Substitutions in a minibinder designed against HisIE

The target was the histidine biosynthesis bifunctional protein HisIE, represented by this sequence: MSHSTDKEHLEEGSKLRLDYSKLKQVGTAQKNVLPVVVQDAVTREVLIMCYANRLALEKSIETRIATFWSTSRNELWVKGATSGDLLRVEEIRVNCEQNSVLYLVTPLGQGACHTKGSDHRSRKSCYYRRIDETGELGFLR

The starting design was a 71-residue minibinder: MKRDLMSPENYKKFKKMSGVTVEYFMKKDGLSEEEALERIAEVMDLEAKAKGITLDEFIELQDKNIKKRKQ

Predicted structure:
Amino acid sequence: MSHSTDKEHLEEGSKLRLDYSKLKQVGTAQKNVLPVVVQDAVTREVLIMCYANRLALEKSIETRIATFWSTSRNELWVKGATSGDLLRVEEIRVNCEQNSVLYLVTPLGQGACHTKGSDHRSRKSCYYRRIDETGELGFLR
Amino acid sequence: MKRDLMSPENYKKFKKMSGVTVEYFMKKDGLSEEEALERIAEVMDLEAKAKGITLDEFIELQDKNIKKRKQ
Repeated sequence: MSHSTDKEHLEEGSKLRLDYSKLKQVGTAQKNVLPVVVQDAVTREVLIMCYANRLALEKSIETRIATFWSTSRNELWVKGATSGDLLRVEEIRVNCEQNSVLYLVTPLGQGACHTKGSDHRSRKSCYYRRIDETGELGFLR
Repeated sequence: MKRDLMSPENYKKFKKMSGVTVEYFMKKDGLSEEEALERIAEVMDLEAKAKGITLDEFIELQDKNIKKRKQ
């Protein structure tokens, strides 16, 4: 009840509630992961940011199906496995210091986010709200 | 081979949930339907093992989740 309402307020509200402790939590609980930016290979829209360890990256390369490491569940995670909304990996790029990667993907189903927009479809990107000039959140389209 | 880890009923569910991905891999990578299905089953089995369940159990769970999502 209150937990469900708090999560709904977090994901659908207009109040800024950034969690600055996320990287400390990851670093404390997880070693040997790096961040993965996921971008639509055609539109170039950034869809989500995830994490991968060595095994997740190797499986993404081998299968061309985007595979991550869930830092909250401490397990491998195949994005979209539950719905067939898999992300096909078209290309993997690395940054200059080789401490982050970019998956250029083709979404094969609905959107990359678990939240749903007003059309009751999964949002295409997890970045569906912007911080406005007042420091509050506005929804994009 | 991964299809042998599923009951006939759950293999039918797996094929239905995988259709869009199968079509993409067939067109983009030139895979046969069987090759595309095997690749998808491999990654689903990987996640099932991470969760401590069988692939068959994983498919049943995913089918229930898809039905909830449509409600």

All structures and effects on binding described here were computed, and none has been tested by experiment.

The first mutant, Phe58Met, was predicted to bind far better than the starting design. With phenylalanine at this position in its third helix, the binder could not be placed reliably on the target. With methionine it took up a defined position, and the new side chain lay against Ala81 and Thr82 in a target loop. A flexible, unbranched side chain may fit these small residues more easily than a rigid ring, although there were no earlier contacts to compare. This mutant became the working design.

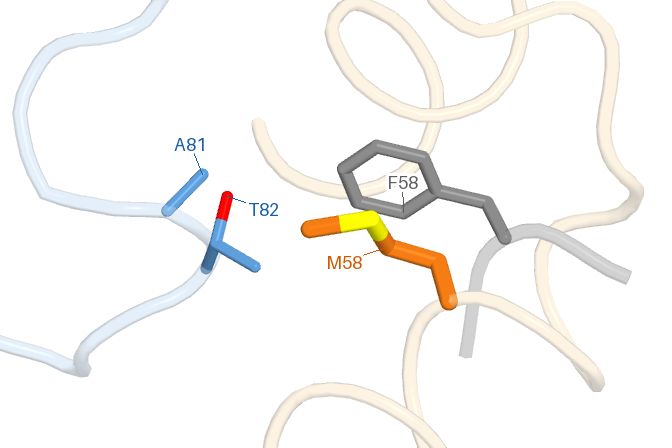
Phe58Met beside target Ala81 and Thr82, with the old side chain in gray, the new one in orange and target residues in blue. Dashes in these pictures mark polar contacts in a single prediction; a bond that most other predictions lack is treated as absent in the text.

Arg39Val, in the second helix, underperformed the working design by a wide margin in silico. The arginine had rested against target Thr63 and hydrogen-bonded to its backbone, whereas valine kept only the packing. Elsewhere, binder Lys28 lost its salt bridge to target Glu90, and binder Arg69 no longer packed against Gln110. The short valine may have filled the site poorly and let the binder shift, but the cost could not be assigned to any one lost contact.

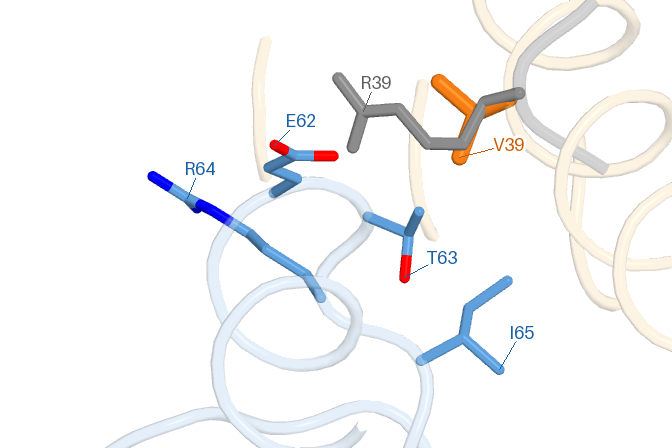
Arg39Val with target Glu62, Thr63, Arg64 and Ile65.

Gln62Asn, in the third helix, was far inferior by the score. Both amides hydrogen-bonded to the backbone of target Ala81, and asparagine also touched Thr82. Binder Glu42 gained a salt bridge to target Lys59, while binder Met44 lost its contact with Ala81. Keeping the hydrogen bond with a shorter side chain may have required the helices to sit differently, though these changes did not readily explain so large a decline.

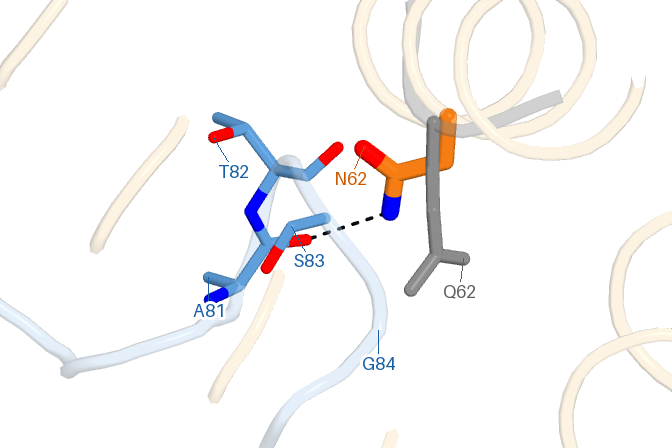
Gln62Asn beside the target loop from Ala81 to Gly84.

Arg69Met was predicted to bind worse. Near the end of the third helix, the arginine had formed a salt bridge with target Asp85, hydrogen-bonded to Ser122 and the backbone of Ser83, and packed against Ser83 and Gln110. Methionine retained only the packing on Ser83. The substitution removed a positive charge near target Lys116, and the bridge between binder Glu42 and target Lys59 appeared again, but these apparently did not compensate for the polar network that a guanidinium group can support.

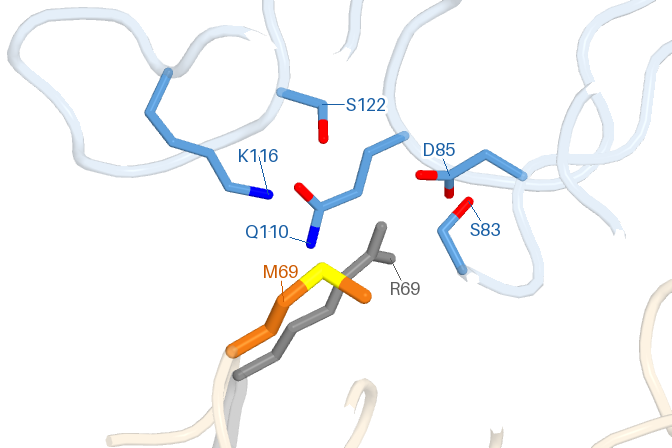
Arg69Met among target Ser83, Asp85, Gln110, Lys116 and Ser122.

The double mutant Val20Glu/Arg69Leu fell far below the working design in silico. Val20, in the first helix, had only grazed target Leu108, and glutamate made no lasting contact. Leucine at position 69 gave up the arginine's salt bridge and hydrogen bonds and merely brushed target Gln110 and His120. Binder Met44 also left target Ala81. The result was consistent with a need for arginine at position 69, but the share due to each substitution was unknown.

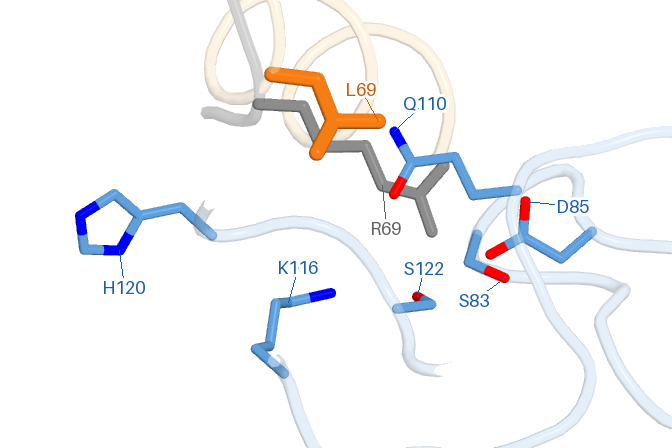
Arg69Leu with target Ser83, Asp85, Gln110, Lys116, His120 and Ser122.

Glu47Val, in the second helix, was inferior by the score. Valine preserved the glutamate's packing against target Val78 and Ala81 but could not reproduce its hydrogen bond to the Val78 backbone. Although the neighboring target side chains were nonpolar, their main chain offered a polar partner, and leaving it unpaired probably accounted for the decline.

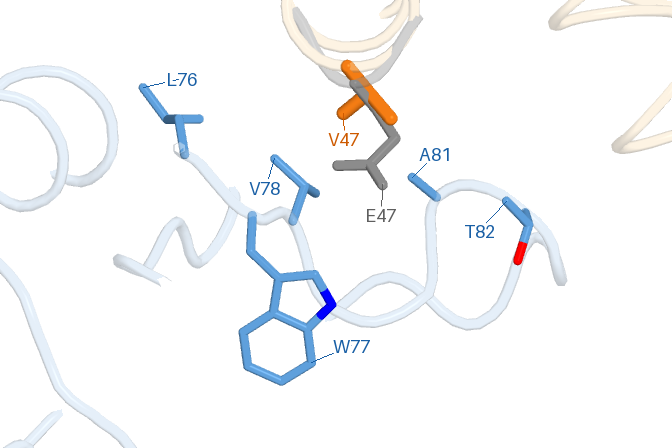
Glu47Val near target Leu76, Trp77, Val78, Ala81 and Thr82.

For Ala50Gln, predicted binding was much worse. The alanine, also in the second helix, had sat against Glu75 in a target strand, while glutamine contacted Leu76 instead. Binder Gln62 gained a contact with target Thr82, and binder Met44 lost its own with Ala81. This rearrangement suggested that the helix approached the strand too closely to accommodate a longer side chain.

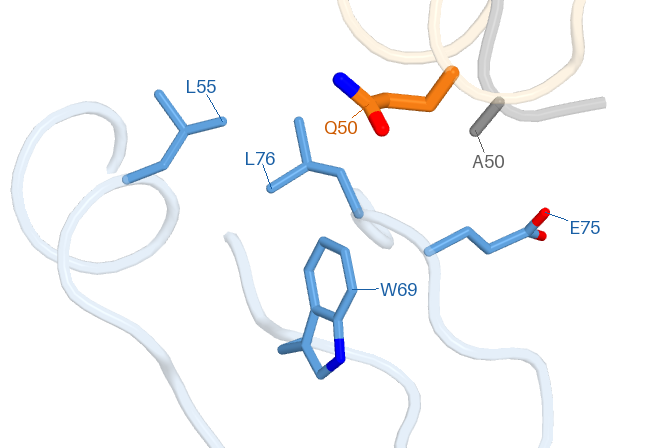
Ala50Gln with target Leu55, Trp69, Glu75 and Leu76.

Asp29Asn/Glu42Ile underperformed severely in silico, and no reliable binding geometry was found. In the working design, Asp29 in the first helix had formed a salt bridge with target Arg88, which neutral asparagine could not make. Glu42 in the second helix had lain near the like-charged target Glu62, so isoleucine might have relieved some repulsion. Loss of the salt bridge was a plausible cause, but the two substitutions were not tested separately.

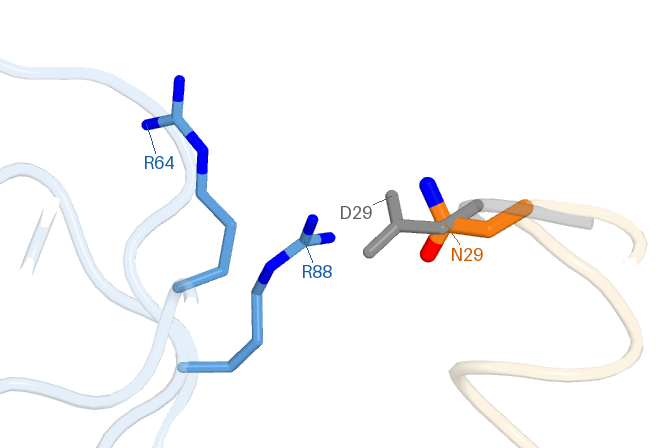
Asp29Asn, laid onto the earlier design's pose, with target Arg64 and Arg88.

Phe25Leu was also predicted to bind far worse and left the binder without a well-defined position. The phenylalanine, in the first helix, had packed against target Arg64, Ile65 and Arg88. A flat aromatic ring is well suited to lie against both isoleucine and the long side chains of arginines. Leucine, though hydrophobic, presumably lacked the shape and reach to do the same.

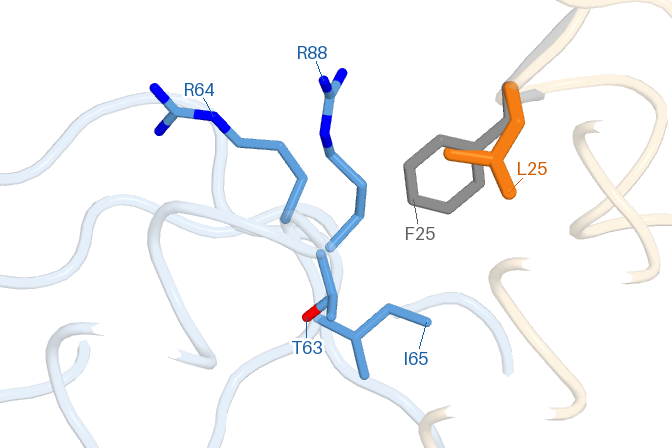
Phe25Leu, laid onto the earlier design's pose, with target Thr63, Arg64, Ile65 and Arg88.

Leu46Tyr proved far inferior by the score, and its placement on the target was uncertain. From the second helix, leucine had contacted target Lys59 and Leu76. An aliphatic side chain suits the hydrocarbon stem of a lysine and a neighboring leucine, whereas the longer, rigid tyrosine was probably too bulky for the space between them.

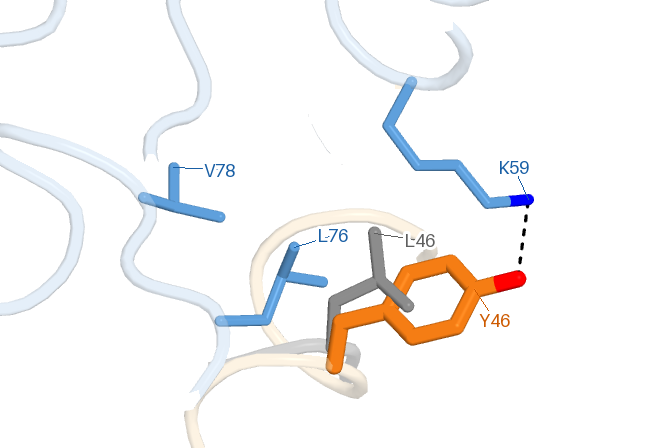
Leu46Tyr with target Lys59, Leu76 and Val78.

Phe25Trp fared far worse than the working design in silico and yielded no dependable model of the complex. Tryptophan kept the aromatic character of the residue that had packed against target Arg64, Ile65 and Arg88, but enlarged it. Together with the leucine mutant, this implied that the site selected for the size and shape of phenylalanine, beyond hydrophobicity or aromaticity alone.

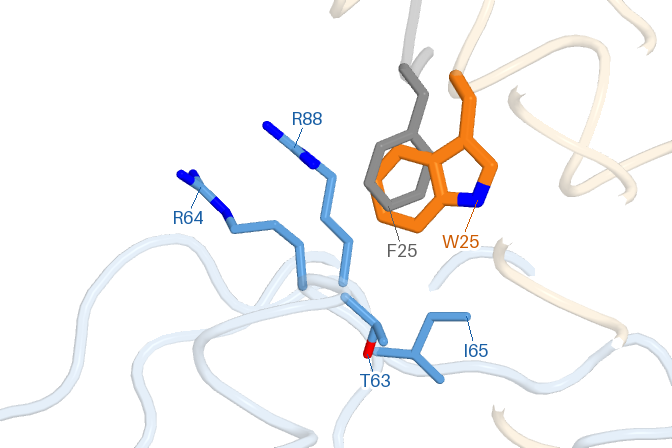
Phe25Trp with target Thr63, Arg64, Ile65 and Arg88.

Thr21Ser/Arg69Met was predicted to bind far worse. Thr21 in the first helix had packed against target Leu108, while serine, lacking the methyl group, only skimmed Leu86 and Leu108. Methionine again abolished the polar network of Arg69 and made marginal contact with target Ser83 and Lys116. Binder Glu47 gained a salt bridge to target Arg73, and binder Met44 lost contact with Ala81. Because Arg69Met alone had been less damaging, the serine probably added to the loss.

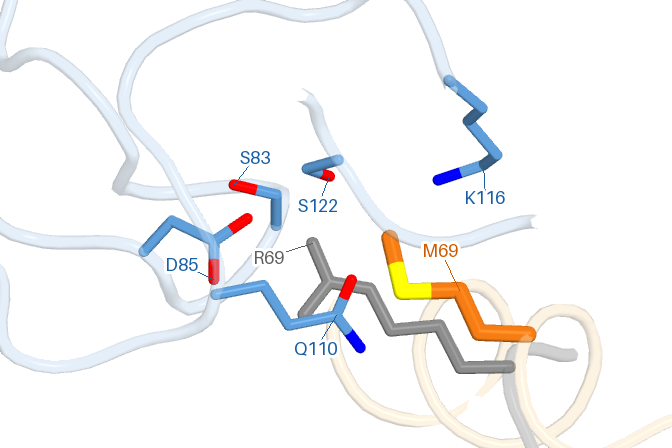
Arg69Met, from the double mutant, with target Ser83, Asp85, Gln110, Lys116 and Ser122.

Ala50Lys was far inferior by the score, with no reliable position for the binder. On charge alone, lysine might have been expected to pair with target Glu75, against which the alanine had rested. As with glutamine, the likelier constraint was room, and a complementary charge apparently could not offset the added length.

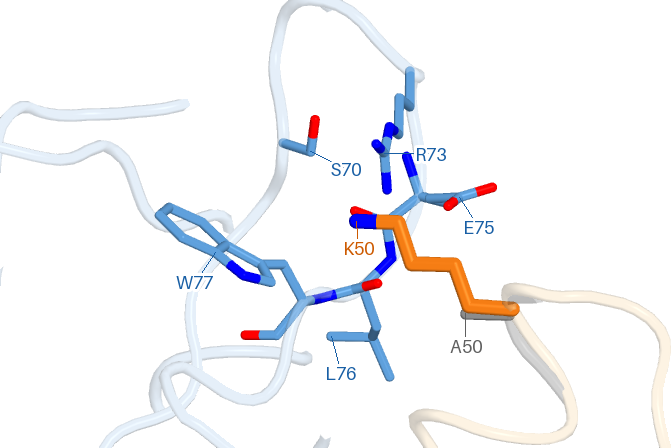
Ala50Lys, laid onto the earlier design's pose, with target Ser70, Arg73, Glu75, Leu76 and Trp77.

Arg39Ile/Leu46Ile outperformed the working design in silico. Ile39 packed against target Thr63 without the arginine's backbone hydrogen bond, and Ile46 kept the leucine's contacts with Lys59 and Leu76 while also reaching Val78. Binder Glu42 gained the salt bridge to target Lys59, and binder Asn65 exchanged a hydrogen bond to the Thr82 backbone for packing against that residue. Fuller nonpolar packing may have produced the gain, though neither substitution could be credited alone. The hydrogen bond at position 39 was evidently dispensable here, so its loss was unlikely to be the whole explanation for Arg39Val. Both isoleucines were carried into the working design.

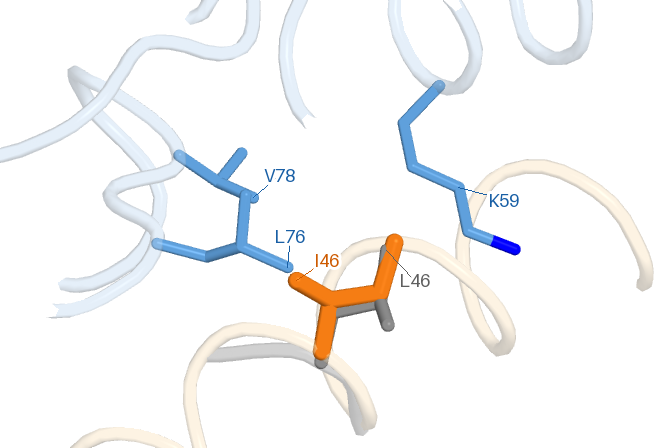
Leu46Ile with target Lys59, Leu76 and Val78.

Met17Asn was predicted to bind better than this updated design. Neither methionine nor asparagine at this first-helix position made persistent contact with the target, so the contacts did not explain the gain. An indirect effect on the binder's own conformation was possible. The asparagine was retained in the working design.

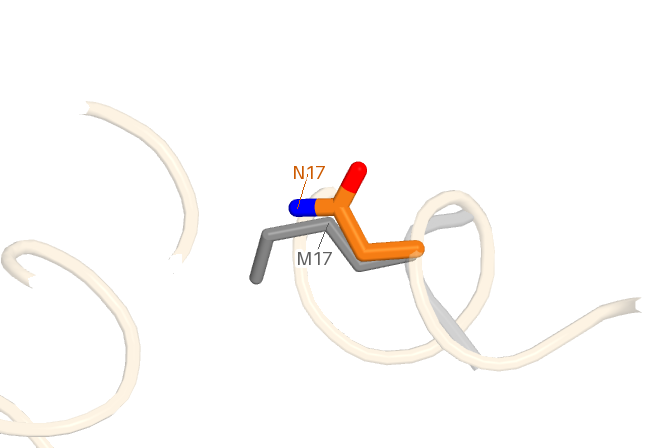
Met17Asn, with no target residue close enough to be drawn.

Ala50Asp/Asn65Asp underperformed by a large margin in silico. Asp50 still touched target Glu75, as alanine had, but brought a negative charge next to it. Asp65, in the third helix, packed against target Thr82 as the asparagine had. Binder Gln62 gained contact with Thr82, while binder Glu47 lost its packing on target Val78. Crowding and repulsion at position 50 would fit the earlier mutants there, although a contribution from Asp65 could not be excluded.

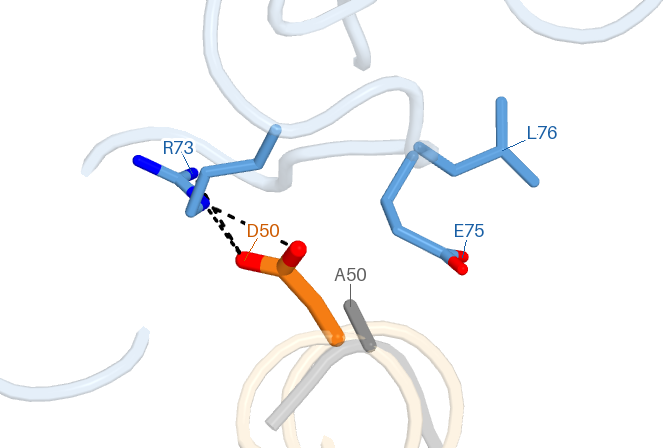
Ala50Asp with target Arg73, Glu75 and Leu76.

The best design overall was therefore Met17Asn/Arg39Ile/Leu46Ile/Phe58Met, which had a confidently modeled interface and was predicted to bind far better than the starting design. Its sequence was: MKRDLMSPENYKKFKKNSGVTVEYFMKKDGLSEEEALEIIAEVMDIEAKAKGITLDEMIELQDKNIKKRKQ

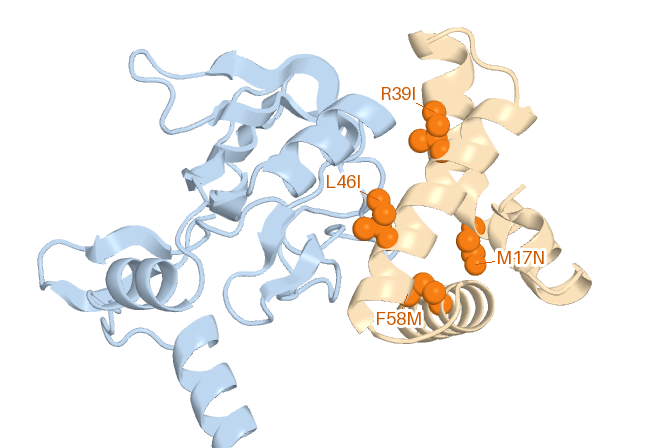
The final complex, with the target in pale blue, the binder in pale orange and side chains that differ from the start as orange spheres.

Taken together, the predictions favored an interface shared among three binder helices. In the first, they favored phenylalanine at position 25 against target Arg64, Ile65 and Arg88, probably threonine at 21 against Leu108, and an acidic residue at 29, which paired with both arginines in the final model. Binder Tyr24 hydrogen-bonded to target Glu90 and Thr106, and binder Lys28 paired with Glu90, though neither position was varied. In the second helix, the preferred residues were isoleucines at 39 and 46, tested as a pair, against target Thr63 and the Lys59, Leu76 and Val78 patch, glutamate at 47 for the Val78 backbone, and alanine at 50 beside Glu75. In the third, they were methionine at 58 against target Ala81 and Thr82, glutamine at 62 for the Ala81 backbone, and arginine at 69 for Asp85, Ser83 and Ser122.

The predictions disfavored aromatic rings at binder positions 46 and 58, larger residues at 50, a smaller or larger replacement for Phe25, shortening to valine at 39 or asparagine at 62, and nonpolar replacements for Glu47 or Arg69. Closely fitted side chains that preserved these polar contacts were favored over added bulk or hydrophobicity.